Nanobody replacements against an SsfX3-like N-terminal domain-containing protein from Nesterenkonia

Target sequence, possibly one domain of the full protein: MRLSAEALAPLLHGALEHEVTSRGLLPWRLPAAARRQTTDPGVARVAAEPSGVHLDFRTEATDIVLLTHPTRELTGDEAVDAAVYDVVVDGELYAQLRAPVQGVGTTRRGDPITGEVASTGGADARIELLPLPPGTHDVQIWLPHEERTELIGLETDAELSPSVAAGKTRWLHHGSSISHGFAVSHPTGT

Starting nanobody (VHH): QVQLQESGGGLVQAGGSLRLSCAASGSISSIDIMGWYRQAPGKQRELVAHSTSGGKTDYADSVKGRFTISRDNAKNTVYLQMNSLKPEDTAVYYCNADLETRGGQEVTYWGQGTQVTVSS

This is the structural model for those sequences.
């Protein structure tokens, strides 16, 4: 069955507000006014990190696909890094998923000399949660922190309900120490 | 559909040895990287060692010469031989495995962890 973006709104945590878009829901951790005034990437990242935006639900589903559209803001020849979704099952990190980059999402690239912005559109992302263990579980899907993620919908083989422990997660999203940016994705380590 | 199960943890005295095992089960076509991480209370999870399917290995500096990772690709199993154990090696040890789905999605699976406690 397929859930709409509107059906996901009650499951969304860690956002200060969300915007309804033509694709679905766009969660924000900063108010619109603060987002327009923030020019220091370090300040924006600090404001975003302590709680992270996540979906939080209880389910018996074993097969889940999250449908999103990521938007990236890049400058010059910056490479597109794969967005990472953390999947937490019953309070334990279960998997980390890297969305495909080629032909996926929207990339807005600024020319550092002229200030012109080129926008390249791509397909929606299909984030396949791995088959979950059988039984009833509390599941969290933590959205990537480096980009804007529109929630389009979710495909599932069972119903999702609000988690009993919603908003009480102990998982701290953090990317630098156990993220794919270190040894997990690059066996040489740095 | 991939599940990782760690085993071989326990209590050991300093200078002793343990051998950890982690078996991957489920519908697995191939696993590129398998590895071991550890997390002590109040600390971040850190790499211990990992191995590619081709046998290339890499180790954290703190365990080089004491720990040896090995891998049985036919069983989708990775091992960690831990010798000359120190109290500082006390942690929960997690197995992980990297693979790519048919849609080009990269996935890192994590096990539930096994406790290693080294007493002085």
């Amino acid at each position: 069955m397929r859930l709409s973006a509107e059906a996901l709104a009650p499951l969304l945590h860690g956002a200060l507000e969300h915007e309804v878009t033509s694709r679905g829901l766009l969660p924000w951790r900063l108010p619109a006014a603060a987002r327009r005034q923030t020019t220091d990437p370090g300040v924006a990242r600090v404001a975003a990190e302590p709680s992270g935006v996540h979906l939080d639900f209880r389910t018996e589903a074993t097969d889940i696909v999250l449908l999103t559209h990521p938007t990236r803001e890049l400058t010059g020849d910056e490479a597109v890094d794969a967005a990472v979704y953390d999947v937490v099952v019953d309070g334990e990190l279960y998997a980390q998923l890297r969305a495909p980059v080629q032909g996926v999402g929207t990339t807005r690239r600024g020319d550092p000399i002229t200030g012109e912005v080129a926008s390249t559109g791509g397909a929606d992302a299909r984030i396949e949660l791995l088959p979950l263990p059988p039984g009833t579980h509390d599941v969290q899907i933590w959205l990537p922190h480096e980009e804007r993620t529109e929630l389009i919908g979710l495909e599932t083989d069972a119903e999702l309900s609000p988690s009993v422990a919603a908003g009480k997660t102990r998982w701290l999203h953090h990317g630098s120490s156990i993220s794919h940016g270190f040894a997990v994705s690059h066996p040489t380590g740095t | 559909q991939v599940q990782l199960q760690e085993s071989g943890g326990g209590l050991v005295q300093a200078g002793g040895s343990l051998r950890l095992s982690c078996a991957a089960s489920g519908s697995i076509s191939s696993i590129d990287i398998m590895g071991w991480y550890r997390q002590a209370p109040g600390k971040q999870r850190e790499l211990v060692a990992h191995s590619t399917s081709g046998g290339k290995t890499d180790y954290a500096d703190s365990v080089k010469g004491r720990f040896t990772i090995s891998r049985d690709n036919a069983k989708n199993t990775v091992y960690l031989q831990m010798n000359s154990l120190k109290p500082e090696d006390t942690a929960v040890y997690y197995c992980n495995a990297d693979l790519e789905t048919r849609g080009g999605q990269e996935v890192t699976y994590w096990g539930q962890g096994t406790q290693v406690t080294v007493s002085s």

The site centered on the target strands Glu92 to Arg98 and Arg126 to Glu128, with Leu130, Pro131, Ile178, Phe182 and His186 nearby. The end of the binder's CDR3 lay along the first strand: binder Glu106, Thr108 and framework Trp110 made backbone-to-backbone hydrogen bonds with target Arg98, Gln96 and Tyr94, respectively. Numbering is sequential along each chain and follows no antibody scheme.

All structures and binding effects here were computed, and only experiments could confirm them. Each mutant was built on, and compared with, the best design so far, called the parent.

1. Binder Asp58 to Val was paired with Thr108 to Leu. Asp58, in CDR2, had no regular contact, while Thr108 shared a backbone bond with target Gln96. The mutant came out far behind in the prediction. It could not be placed reliably on the target. Threonine favors extended strands more than leucine does, so the pairing may have suffered, although Val58 could also have mattered.

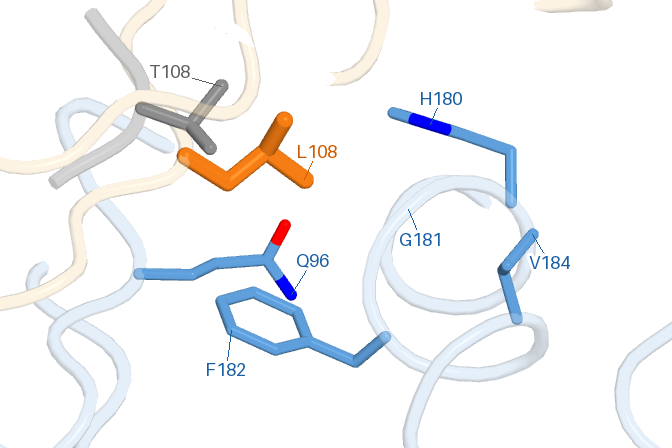
Binder Thr108 to Leu, with the old side chain gray, the new one orange, and target residues including Gln96, His180 and Phe182 blue. The close-ups each come from a single predicted structure, whose polar contacts are dashed; the discussion ignores those that don't recur across predictions.

2. Binder Gln105 to Met came with Thr108 to Ile. Gln105 had hydrogen-bonded to the backbone of target Glu128, and Thr108 to that of Gln96. By the model, this mutant was less likely to bind. No dependable binding arrangement emerged. Methionine lacks glutamine's hydrogen-bonding amide, which was one plausible cost. Isoleucine suits strands well, so any harm at 108 more likely came from exchanging a small polar side chain for a larger greasy one.

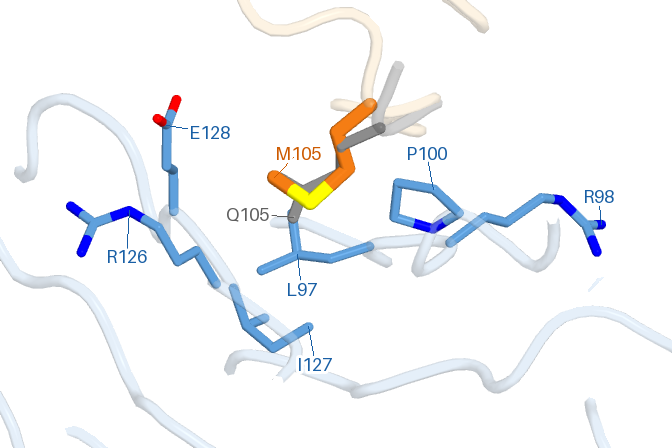
Binder Gln105 to Met, shown with target Leu97, Arg98, Arg126 and Glu128.

3. The binder replacements were Ile33 to Ala, Val107 to Tyr and Thr108 to Leu. Ile33 had no lasting contact, Val107 rested against target Leu97 and Leu130, and Thr108 paired with Gln96. The prediction put the mutant far behind the parent. Its placement was too uncertain to read contacts from. Tyrosine may have been too large for the space between the leucines, but Leu108 had already appeared in a large loss without it.

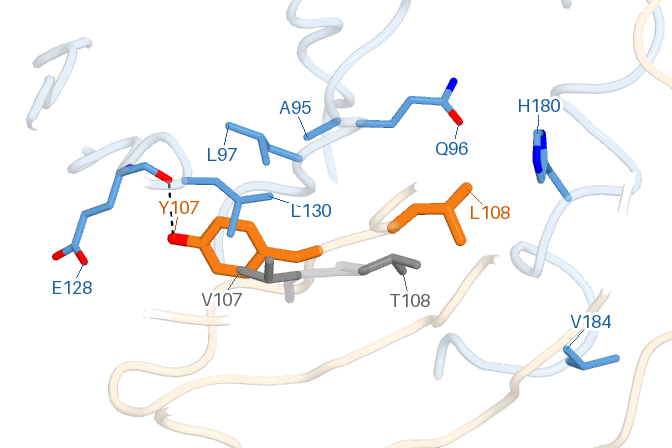
Binder Val107 to Tyr and Thr108 to Leu, with target Gln96, Leu97 and Leu130.

4. Glu100 to Arg and Gly103 to Ser both lay in the binder's CDR3. Glu100 had no stable partner, and Gly103 only grazed target Pro100. This mutant came out ahead in the prediction and became the parent. Ser103 hydrogen-bonded to target Glu128, and Arg100 brushed His186. The binder shifted, bringing its Gln105 against Glu128 while its Trp110 lost packing with target Tyr94. A hydroxyl suits a carboxylate partner, so the new bond was a likely contributor, though it could not be separated from the charge reversal at 100.

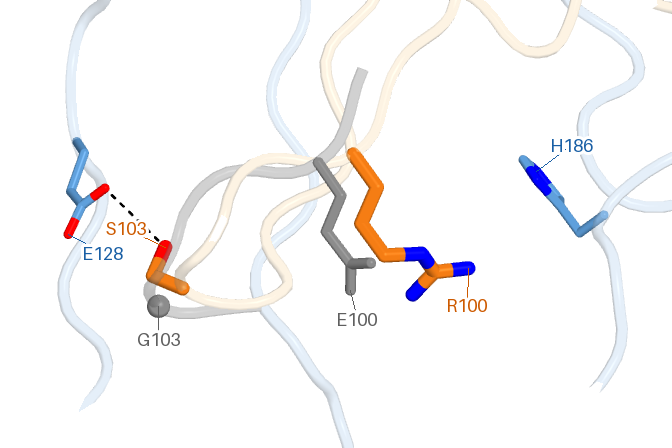
Binder Gly103 to Ser and Glu100 to Arg, with target Glu128 and His186.

5. Binder Thr52 to Gln, Leu99 to His and Tyr109 to Trp were made together. Only Tyr109 had a consistent contact, against target Leu130. Binding became less likely, by the model. Trp109 kept Leu130 and also reached target Tyr94, His99 skimmed Phe182, and Gln52 found no partner. The added contacts did not explain the loss.

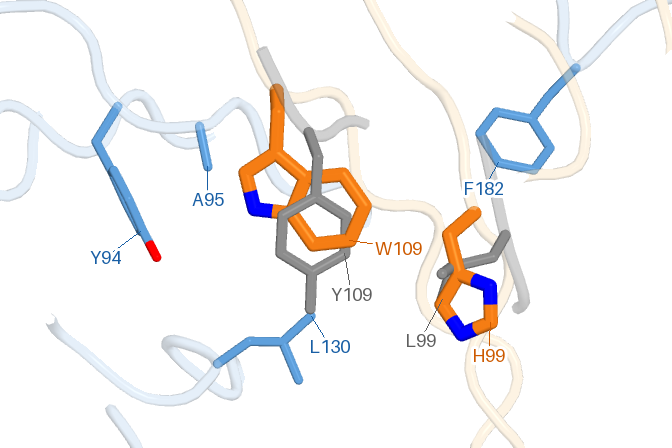
Binder Tyr109 to Trp and Leu99 to His, with target Tyr94, Leu130 and Phe182.

6. This mutant combined binder Asp32 to Met, Ile33 to Leu and Glu106 to Thr. In the current parent, CDR1 reached the target: Asp32 hydrogen-bonded to His186, and Ile33 lay against Phe182 and Ser185. Glu106 had both a backbone bond and packing with target Arg98. The result fell far behind in the prediction. Met32 lost His186, and Leu33 kept only Ser185. Thr106 retained the backbone bond but leaned on Phe182 instead of Arg98, while binder Arg45 gained a backbone hydrogen bond to target Ser177. Removing an acid beside Arg98 and loosening CDR1 were both plausible costs.

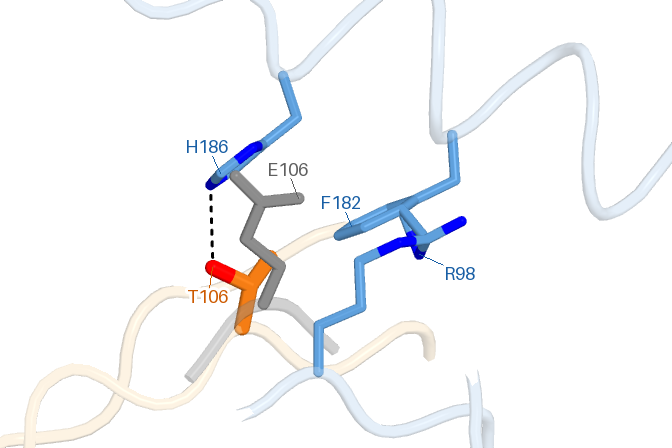
Binder Glu106 to Thr, with target Arg98, Phe182 and His186.

7. Binder Glu106 to Ile accompanied Tyr109 to Trp. The old residues had lain against target Arg98 and Leu130, respectively. The model rated the mutant less likely to bind. Both new residues preserved those contacts. Binder Gln1 gained a hydrogen bond to target Tyr94, and binder Asp98 formed a salt bridge with target Arg98, but Trp110 lost its backbone bond to Tyr94. Fraying at that end of the paired strand may have outweighed the gains.

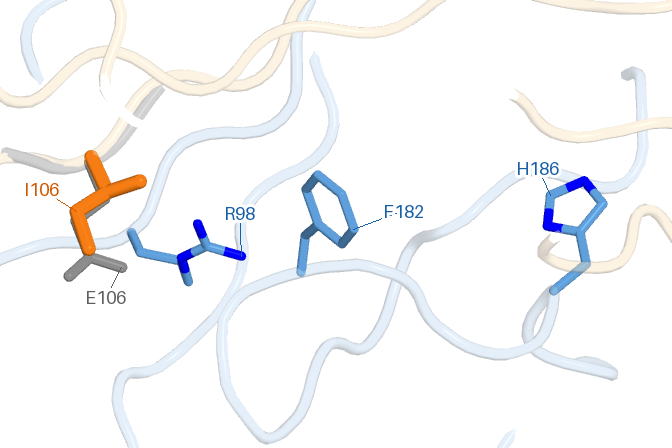
Binder Glu106 to Ile, with target Arg98, Phe182 and His186.

8. Binder His50 to Leu was joined with Glu106 to Ile. His50, in CDR2, had no persistent contact, whereas Glu106 paired with and rested on target Arg98. In the prediction, the mutant trailed by a wide margin. Ile106 kept both interactions and Leu50 grazed target Phe182, but the binder moved, losing the Ser103 bond to target Glu128 and the Trp110 backbone bond to Tyr94. Both Ile106 mutants lost the latter, suggesting that this replacement disturbed pairing farther along the strand.

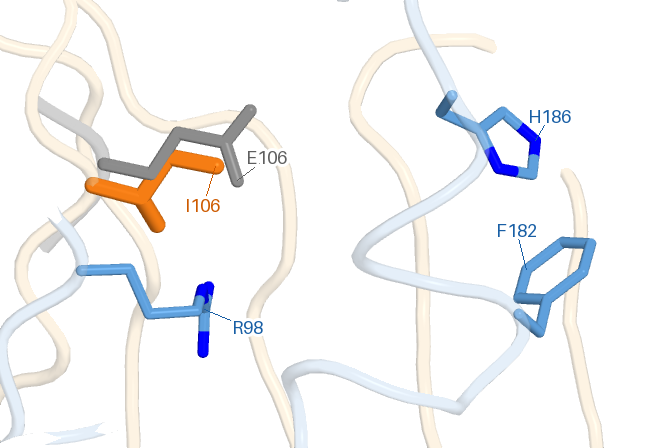
Binder Glu106 to Ile in this mutant, alongside target Arg98, Phe182 and His186.

9. The binder received Asp98 to Glu and Thr108 to Asp. Asp98 had lightly touched target Phe182, and Thr108 had paired with Gln96. The mutant came out behind in the prediction. Asp108 kept the backbone bond and added a salt bridge to target Arg98, while Glu98 had no steady partner. The binder shifted, and its Glu106 stopped packing against Arg98. The new bridge may simply have competed with an existing contact for the same arginine.

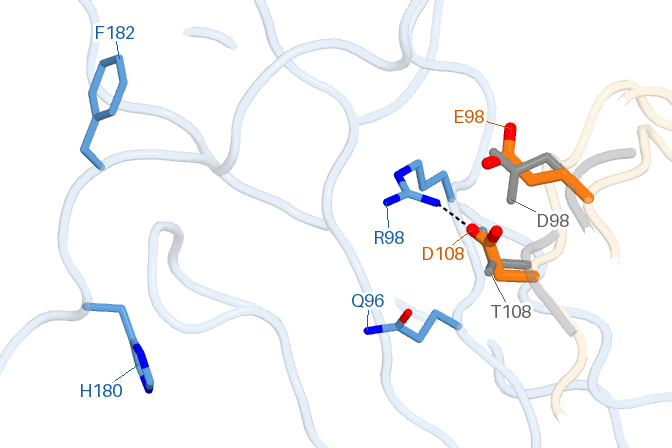
Binder Thr108 to Asp and Asp98 to Glu, with target Gln96, Arg98 and Phe182.

10. Asn96 to His, Asp98 to Tyr and Glu106 to Ala all fell in the binder's CDR3. Asn96 had no regular contact, Asp98 brushed target Phe182, and Glu106 lay along target Arg98. By the model, binding was far less likely. No trustworthy placement was found, so the cause remained uncertain. Two new rings might have crowded the loop's base, while alanine removed most of the side chain that had met Arg98.

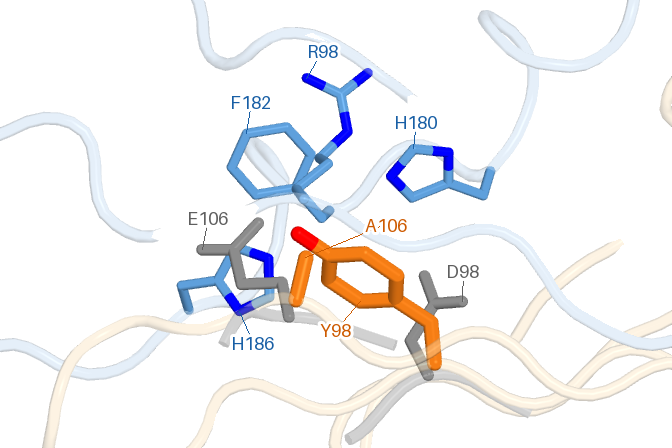
Binder Asp98 to Tyr and Glu106 to Ala, laid onto the parent's pose, with target Arg98, His180, Phe182 and His186.

11. Binder Asp32 to Gly, Ile33 to Asn and Gly104 to Arg came next. Asp32 had bonded to target His186, Ile33 had contacted Phe182 and Ser185, and Gly104 had just reached Pro100. The prediction placed this mutant behind the parent. Gly32 and Arg104 made no lasting contacts and Asn33 kept only Ser185, although binder Trp110 regained packing with target Tyr94. As with Leu33, losing the nonpolar contact with Phe182 may have contributed.

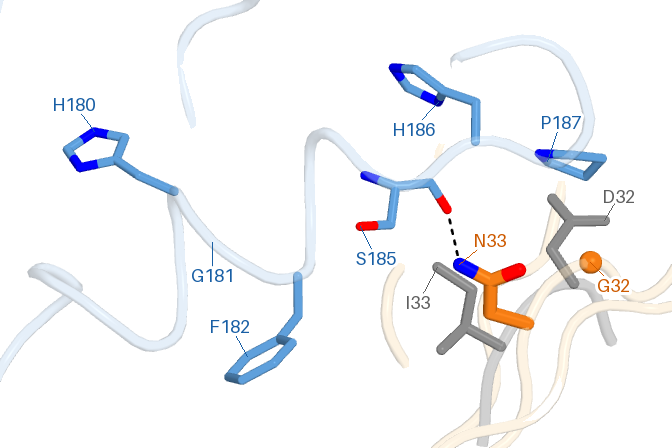
Binder Ile33 to Asn and Asp32 to Gly, with target Phe182, Ser185 and His186.

12. This mutant carried binder Asp32 to Gln, Asp58 to Asn and Tyr109 to Trp. Asp32 had bonded to target His186, Asp58 had no stable partner, and Tyr109 had rested on Leu130. The model found it more likely to bind, and it became the parent. Neither Gln32 nor Asn58 held a contact, so the His186 bond was evidently dispensable here. Trp109 stayed on Leu130, binder Trp110 regained packing with target Tyr94, and binder Val2 took over from Gln1 against target Pro131. Better seating or the removal of two negative charges may have helped. Trp109 had also appeared in two losing mutants, so credit belonged only to the combination.

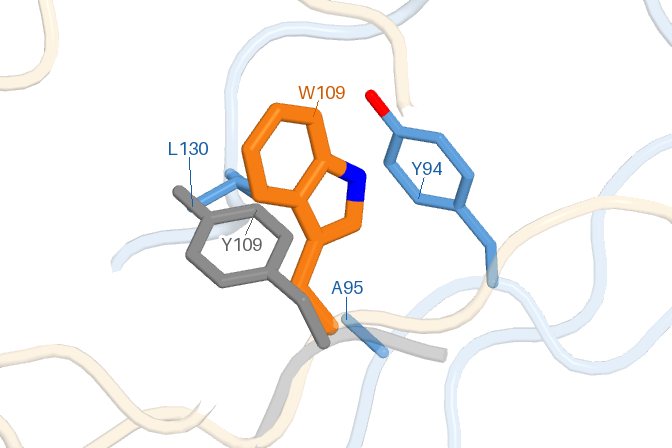
Binder Tyr109 to Trp, with target Tyr94, Ala95 and Leu130.

13. Binder Asn96 to Thr was paired with Asp98 to Ser. Asn96 had no consistent contact, but Asp98 now sat against target Phe182. The mutant finished behind in the prediction. Thr96 found no partner, and Ser98 only skimmed target His180 and Phe182. Binder Arg100 settled onto Phe182, but Val2 and Trp110 lost their packing with target Pro131 and Tyr94. Changes at the base of CDR3 may have altered how the neighboring framework sat.

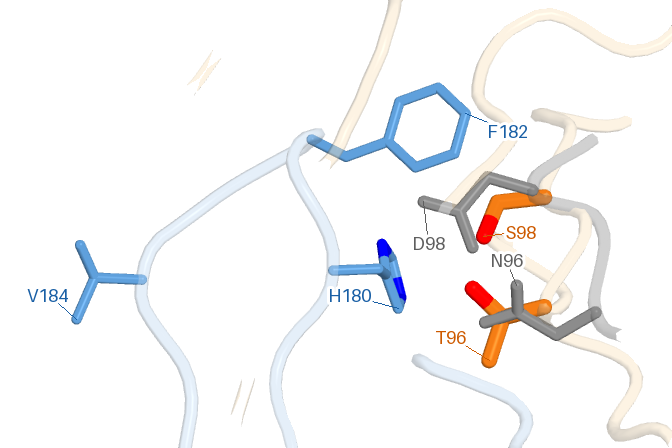
Binder Asp98 to Ser and Asn96 to Thr, with target His180, Phe182 and Val184.

14. The binder replacements were Asp98 to Ile and Val107 to Ile. Asp98 had contacted target Phe182, and Val107 had nestled against Leu97 and Leu130. This mutant was far less likely to bind, by the model. Ile107 kept both leucines, Ile98 lost Phe182, and the binder shifted, with its Ile33 meeting target Pro187. Either extra bulk at 107 or the loss of aspartate could have unseated the loop.

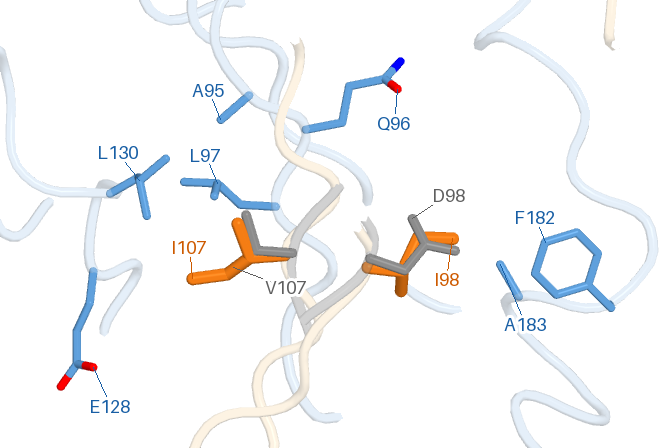
Binder Val107 to Ile and Asp98 to Ile, with target Leu97, Leu130 and Phe182.

15. Binder Asp98 to Ser came with Leu99 to Asp. Asp98 had lain against target Phe182, while Leu99 had no regular contact. The prediction left the mutant far behind. Ser98 kept Phe182, Asp99 grazed it, and binder Gln1 replaced Val2 against target Pro131. These modest changes did not explain so large a loss. Ser98 had fared less poorly alongside Thr96, hinting that Leu99 helped support the loop itself.

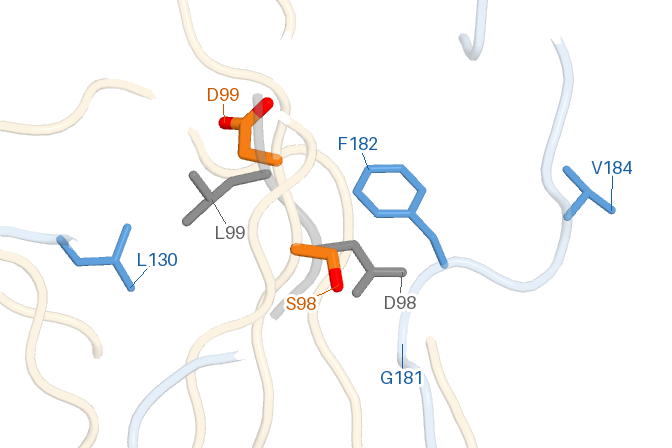
Binder Asp98 to Ser and Leu99 to Asp, with target Leu130, Gly181 and Phe182.

The best design was mutant 12, which carried Asp32 to Gln, Asp58 to Asn, Glu100 to Arg, Gly103 to Ser and Tyr109 to Trp. It came out far ahead of the start in the prediction, with moderate confidence in its modelled interface.

Final sequence: QVQLQESGGGLVQAGGSLRLSCAASGSISSIQIMGWYRQAPGKQRELVAHSTSGGKTNYADSVKGRFTISRDNAKNTVYLQMNSLKPEDTAVYYCNADLRTRSGQEVTWWGQGTQVTVSS

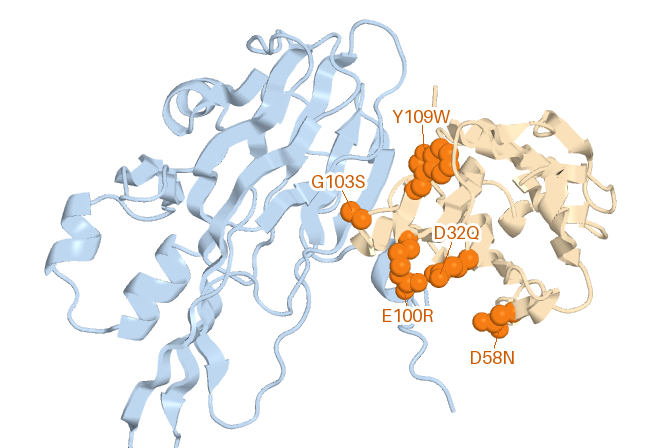
The final complex, with the target pale blue, the binder pale orange and the side chains that differ from the start as orange spheres.

Against this target, the predictions favored a binder strand whose positions 106, 108 and 110 paired with the backbone of target Arg98, Gln96 and Tyr94. The preferred side chains were glutamate at 106, compact valine at 107 against target Leu97 and Leu130, small polar threonine at 108, and an aromatic ring at 109 on Leu130. Binder Trp110 covered target Leu93, Tyr94 and Ile178, with framework Tyr37 and Arg45 also meeting Ile178. Hydrogen-bond donors at binder 103 and 105 suited target Glu128, and binder Asp98 was best left beside target Phe182.

The predictions disfavored mutants with more bulk at binder 107, greasy or acidic residues at 108, or replacements of Ile33, Asp98, Leu99 or Glu106, although none of these was tested alone. A new salt bridge did not rescue either mutant that gained one while giving up existing pairing or packing.